Engineer: Our miniprotein binder covers a mostly beta-strand surface on elongation factor 1-beta from a Candidatus Bathyarchaeota archaeon.

The target is: MKERLVMVQLKIFPENNEVNLEKLKRDITSVLPQTMNIKKIVEEDLAYGYKVLKAFITMPEETEGGTTKLEEIISSVSGVTQVDVELVWRYEF

The starting binder is: QNANLSKEERRELARNIFYTVLFNYDEDNSIPEKKTEEAFEVFLKNVRDMSEDEMEEYAKEIIKRIKAQ

Structure prediction before any mutation:
Amino acid sequence: MKERLVMVQLKIFPENNEVNLEKLKRDITSVLPQTMNIKKIVEEDLAYGYKVLKAFITMPEETEGGTTKLEEIISSVSGVTQVDVELVWRYEF
Amino acid sequence: QNANLSKEERRELARNIFYTVLFNYDEDNSIPEKKTEEAFEVFLKNVRDMSEDEMEEYAKEIIKRIKAQ
């Protein structure tokens, strides 16, 4: 009965510096299946008014497709141009 | 079981512990990635003979020290 979760640290690139980041965060939250949970999401300044989102999302270690599934889901959100997985680690073991 | 871990398995265990502690204690993600990478390398050098509980406490000490700066 032990939960086996991984934490996925992702960088999410908005299409441009005019994308409403608060709306983007809400849209990302709304598309995730119930097994994938945002634990933290912060904005990072990258250059001259352009910000990216850094997200920390838990999911079951045995999720079919692994992090590729998560990347595909987030990439489908309007206003997202790129998703990079930066780190994955076993969060609860 | 921890006593029977390969070198690679111990490294992965240490990594999981370090980044879990970092996530839990750096709530606003204020520590630069370069600093966390450097801290992880120091952590790895010093946990060779530690139990999981000792690794966790050591990671907390490192993160607290960085956050206090």

Analyst: That surface mixes aromatic, aliphatic and charged side chains and runs out to the target's C-terminal tail. Every structure and binding outcome here is computed, not measured.

Engineer: Take I17V+F23W+E52Q. In the binder, Ile17 and Glu52 graze target Phe93, while Phe23, on helix 1, rests against target Met7, Lys39, Lys40, Phe56 and Tyr91.

Analyst: This mutant underperforms badly in silico. Trp23 keeps those partners and hydrogen-bonds to Tyr91, and Val17 and Gln52 pack against Phe93. However, binder Thr20, Asp26 and Asn29 lose contacts. The larger ring may displace its neighbours, though no mutation is isolated.

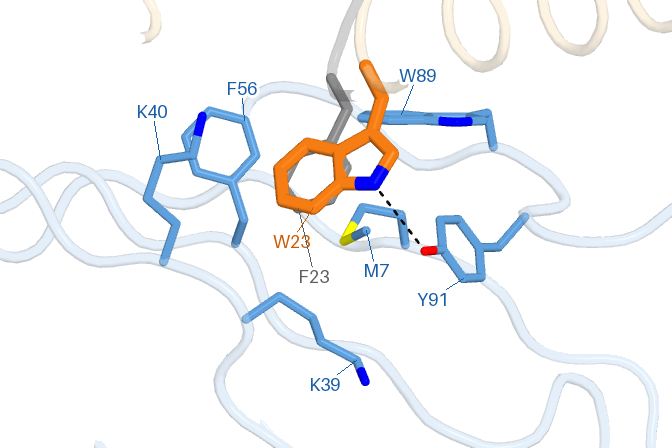
F23W is shown with the old side chain gray, the new one orange, and target residues, including Met7, Phe56 and Tyr91, blue. Only one of the repeated predictions is pictured each time, with dashes for its possible hydrogen bonds; the discussion ignores those that don't recur across predictions.

Engineer: What about E37K? Binder Glu37, on helix 2, has no stable partner.

Analyst: Predicted binding is essentially unchanged. Lysine finds no partner either, so the starting design remains the running best.

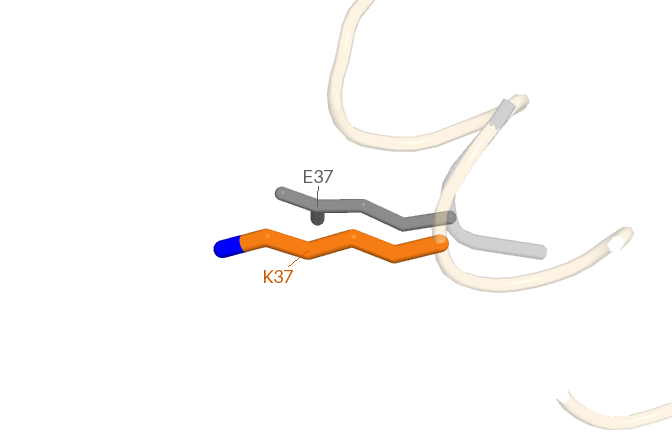
E37K has no target residue close enough to draw.

Engineer: And N16D? Binder Asn16, on helix 1, hydrogen-bonds to the backbone of target Arg90 and lies against that residue and Phe93.

Analyst: It is predicted to bind more tightly and becomes the running best. Aspartate gives up the Phe93 contact but keeps the hydrogen bond and adds a salt bridge to Arg90. The likely benefit is a complementary charge on a side chain of the same size.

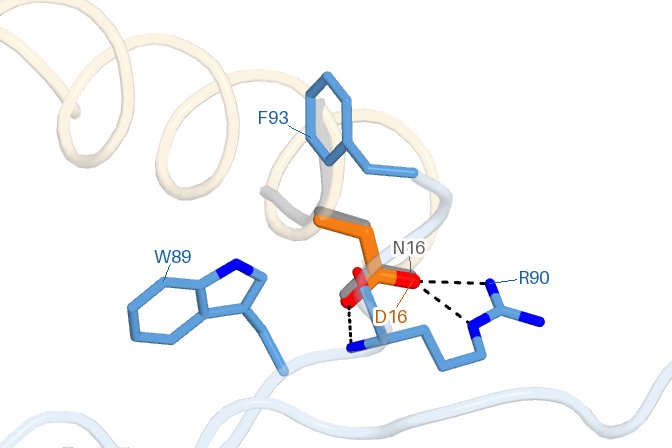
N16D appears with target Trp89, Arg90 and Phe93.

Engineer: Consider Y19E+T20V+E27P. Binder Tyr19 lies against target Leu87 and Trp89, Thr20 hydrogen-bonds to Trp89 and touches Tyr91, and the backbone of loop residue Glu27 bonds to target Lys40.

Analyst: The combination is expected to hurt greatly, and no reliable pose emerges. Glutamate puts charge against a hydrophobic patch, valine lacks threonine's hydroxyl, and proline restricts the loop. Any of these could contribute.

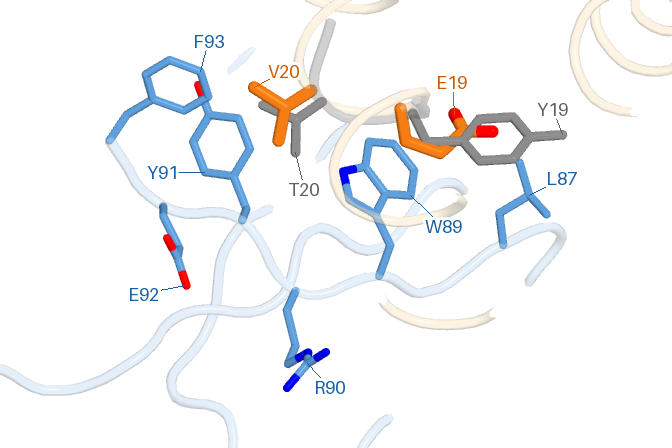
T20V and Y19E are overlaid on the earlier design's pose, near target Leu87, Trp89 and Tyr91.

Engineer: How about L13W? Binder Leu13, on helix 1, currently just brushes target Arg90.

Analyst: The mutant underperforms the running best in silico. Tryptophan also just brushes Arg90, so the contacts don't explain the drop.

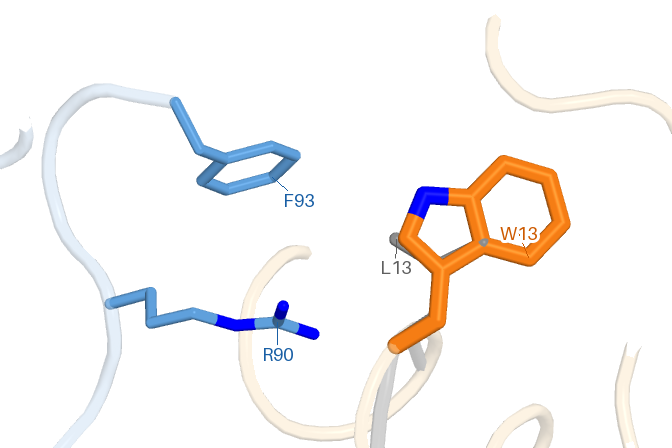
L13W is shown beside target Arg90 and Phe93.

Engineer: What does F23L do? Binder Phe23 sits among target Met7, Lys39, Lys40, Phe56 and Tyr91, with its backbone bonded to Lys40.

Analyst: Weaker binding is predicted. Leucine keeps the backbone bond and picks up target Trp89, but loses Lys39 and Tyr91. The flat phenyl ring probably spans this patch better.

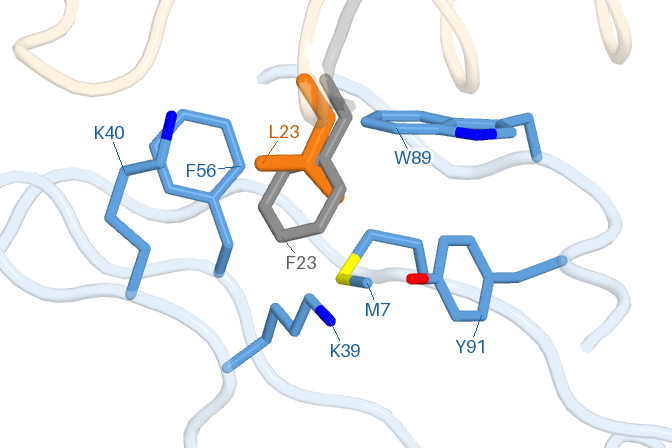
F23L is shown among target Met7, Lys39, Lys40, Phe56, Trp89 and Tyr91.

Engineer: And R15I? Binder Arg15, on helix 1, hydrogen-bonds to the backbone of target Val88.

Analyst: That is expected to hurt. Isoleucine lacks the bond and only skims target Trp89. The lost bond need not be the cause, since a branched, nonpolar side chain may itself suit this spot poorly.

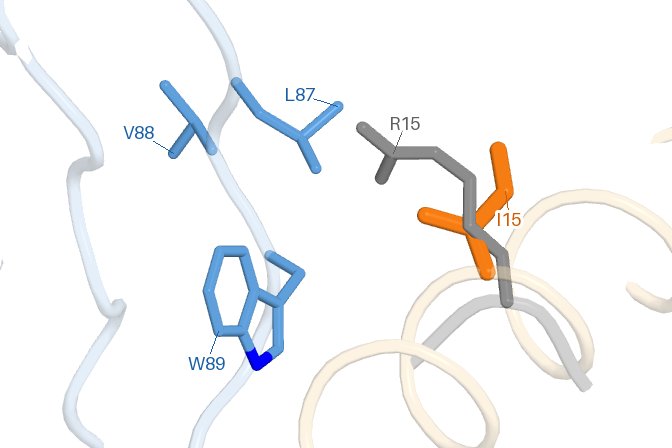
R15I appears beside target Leu87, Val88 and Trp89.

Engineer: Take D16E. Binder Asp16 has both a salt bridge to target Arg90 and a hydrogen bond to its backbone.

Analyst: The mutant is predicted to bind far more weakly. Glutamate still touches Arg90 but loses both interactions and approaches the like charge of target Glu92. Binder Asn24 also loses its hydrogen bond to target Tyr91. An extra methylene apparently misplaces the carboxylate.

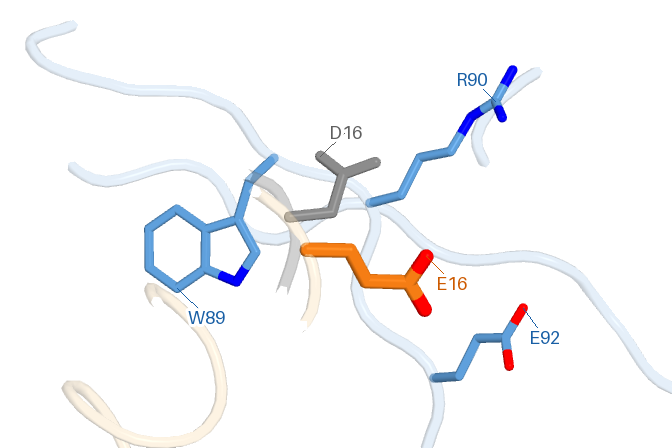
D16E is shown with target Trp89, Arg90 and Glu92.

Engineer: What about L13I+D16A+E27I? Binder Leu13 grazes target Arg90, Asp16 pairs with it, and Glu27 bonds through its backbone to target Lys40.

Analyst: In silico, it underperforms by a wide margin. Ile13 grazes target Phe93, and Ile27 keeps the backbone bond. Ala16 rests against Arg90 and Phe93 with no polar interaction, and binder Asn24 again loses its bond. Removing the carboxylate is a plausible cause, but it is not isolated.

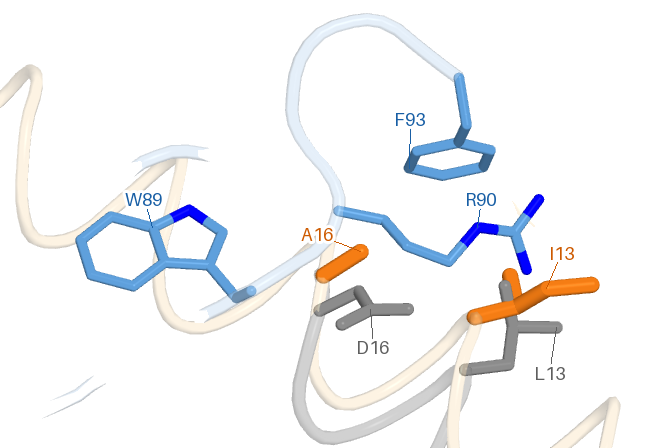
D16A and L13I appear near target Trp89, Arg90 and Phe93.

Engineer: And N29A? Binder Asn29, in the loop after helix 1, leans on target Val42 and Phe56.

Analyst: It outperforms the running best in silico and replaces it. Alanine keeps Phe56 and trades Val42 for target Lys54. A small methyl group may let the loop settle against the strands without burying a polar amide.

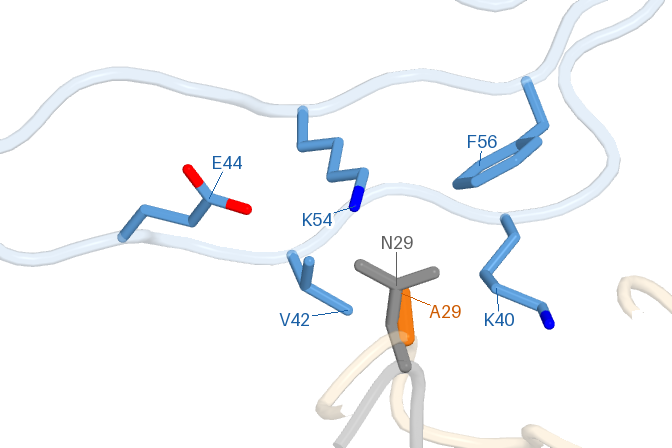
N29A is shown with target Val42, Lys54 and Phe56.

Engineer: Consider Q1S+T20N+E33L. Binder Gln1 has no lasting contact, Thr20 bonds to target Trp89 and touches Tyr91, and Glu33, on helix 2, sits near the like charge of target Glu86.

Analyst: Tighter binding is predicted, so this becomes the running best. Ser1 stays free. Asn20 keeps Tyr91 and now bonds to the backbone of target Arg90 and Glu92, while Leu33 packs against Glu86 and target Leu87. Binder Leu13 and Asp16 gain contact with target Phe93, and Ala29 with target Val42. Backbone pairing and relief of repulsion could both help, but their shares are unknown.

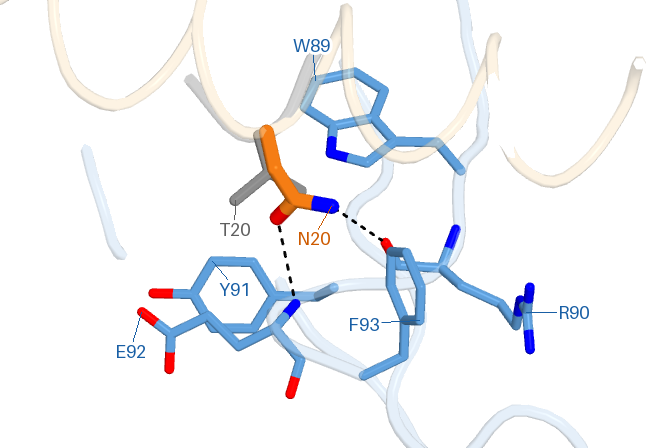
T20N appears with target Arg90, Tyr91 and Glu92.

Engineer: What of R15S? Binder Arg15 still bonds to the backbone of target Val88.

Analyst: The mutant performs about equally in silico and is not kept. Serine makes no lasting contact, while binder Ile17 gains one with target Phe93. Arginine's bond looks dispensable here. Isoleucine's penalty may therefore reflect its own character, although it arose in a different background.

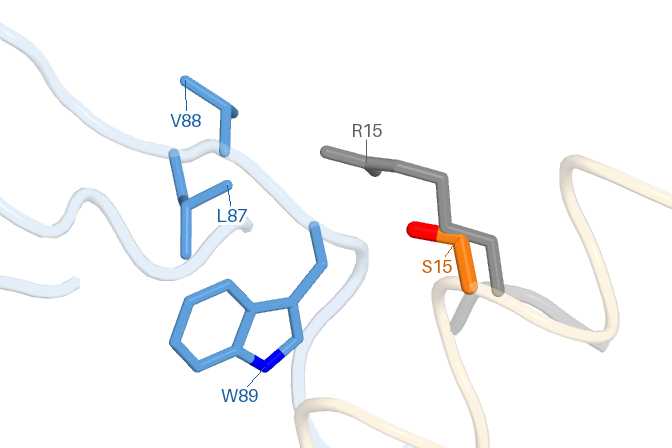
R15S is shown near target Leu87, Val88 and Trp89.

Engineer: And E52R? Binder Glu52, on helix 3, currently has no stable contact.

Analyst: It is expected neither to help nor to hurt. Arginine reaches target Phe93, but this peripheral contact seems to add little.

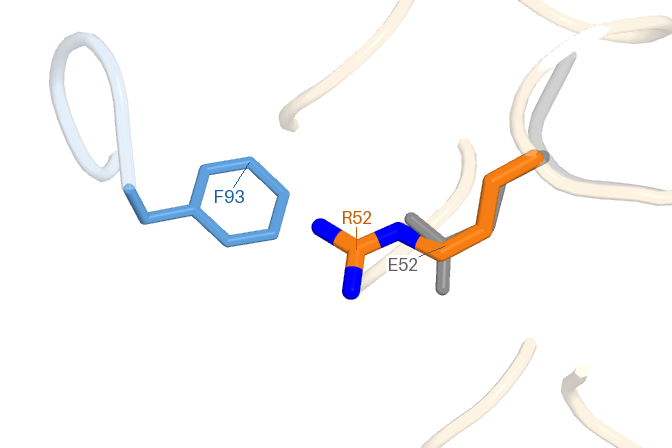
E52R appears beside target Phe93.

Engineer: How about K35R? Binder Lys35, on helix 2, has no lasting hold on the target.

Analyst: Predicted binding stays level. Arginine preserves the charge and likewise finds no partner.

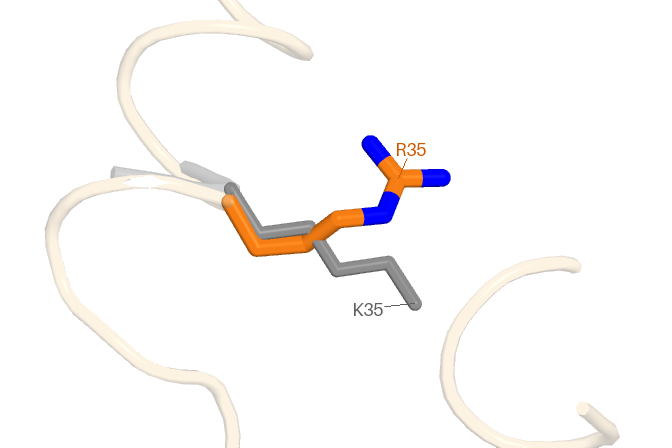
K35R is shown with no target residue within drawing range.

Engineer: Take R15Y+F23A+D28N. Binder Arg15 bonds to target Val88, and loop residue Asp28 skims target Val42. Binder Phe23 nestles among target Met7, Lys39, Lys40, Phe56, Trp89 and Tyr91.

Analyst: Much weaker binding is predicted, with no dependable pose. Stripping away the Phe23 ring is the likeliest cause, given the leucine result, but the other mutations may contribute.

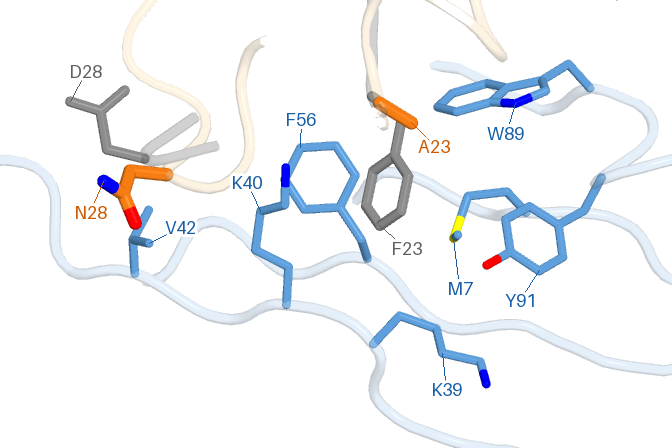
F23A and D28N are overlaid on the earlier design's pose, near target Met7, Val42, Phe56 and Tyr91.

Engineer: What about A3E+V47A+E52R? Binder Ala3 and Val47, both in loops, and Glu52 all lack stable target contacts.

Analyst: The mutant roughly matches the running best in silico and is not carried forward. Glu3 and Ala47 stay clear of the interface, and Arg52 again touches target Phe93 without evident benefit.

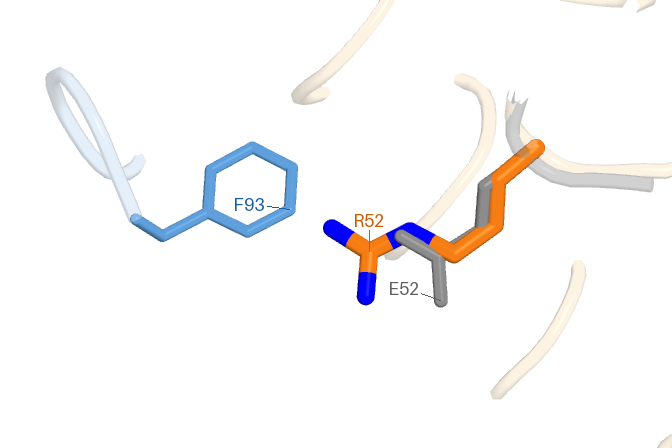
E52R is shown in this combination with target Phe93.

Engineer: And E37K in the present background? Binder Glu37 now grazes target Leu87.

Analyst: Again, predicted binding holds steady. Lysine only brushes target Glu86 and Leu87, forming no salt bridge, which may be why reversing the charge achieves little.

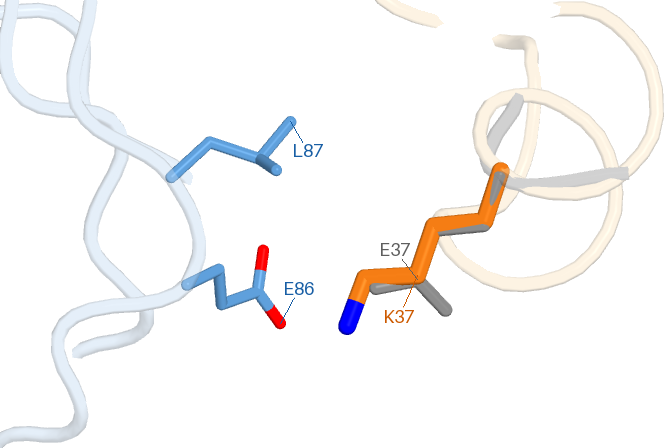
E37K appears near target Glu86 and Leu87.

Engineer: Which design comes out best overall?

Analyst: The one carrying Q1S+N16D+T20N+N29A+E33L. It is predicted to bind far more tightly than the start, with a confidently modelled interface.

Its sequence is: SNANLSKEERRELARDIFYNVLFNYDEDASIPLKKTEEAFEVFLKNVRDMSEDEMEEYAKEIIKRIKAQ

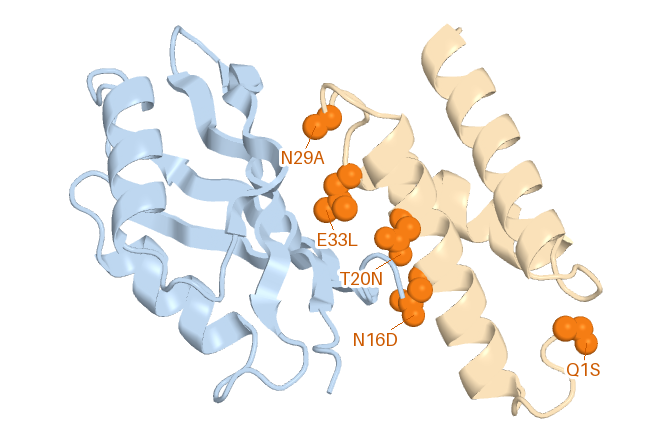
The final complex shows the target in pale blue, the binder in pale orange, and side chains that differ from the start as orange spheres.

Engineer: So what does this target want from a binder?

Analyst: The predictions favor a short acid at binder position 16, meeting both the charge and the backbone of target Arg90. They favor phenylalanine at 23, spanning the patch around target Met7, Phe56 and Tyr91, and small, nonpolar alanine at 29, against target Lys54 and Phe56.

Other features have support only from combined mutations. Binder Tyr19 covers target Leu87 and Trp89, Asn20 pairs with the backbone of the target's tail, and Leu33 replaces an acid beside target Glu86. The mutations tried at binder positions 3, 35, 37, 47 and 52 bring no predicted gain.

The predictions argue against lengthening or removing the acid at binder position 16, shrinking the side chain at 23 or possibly enlarging it, and placing tryptophan at 13 or isoleucine at 15.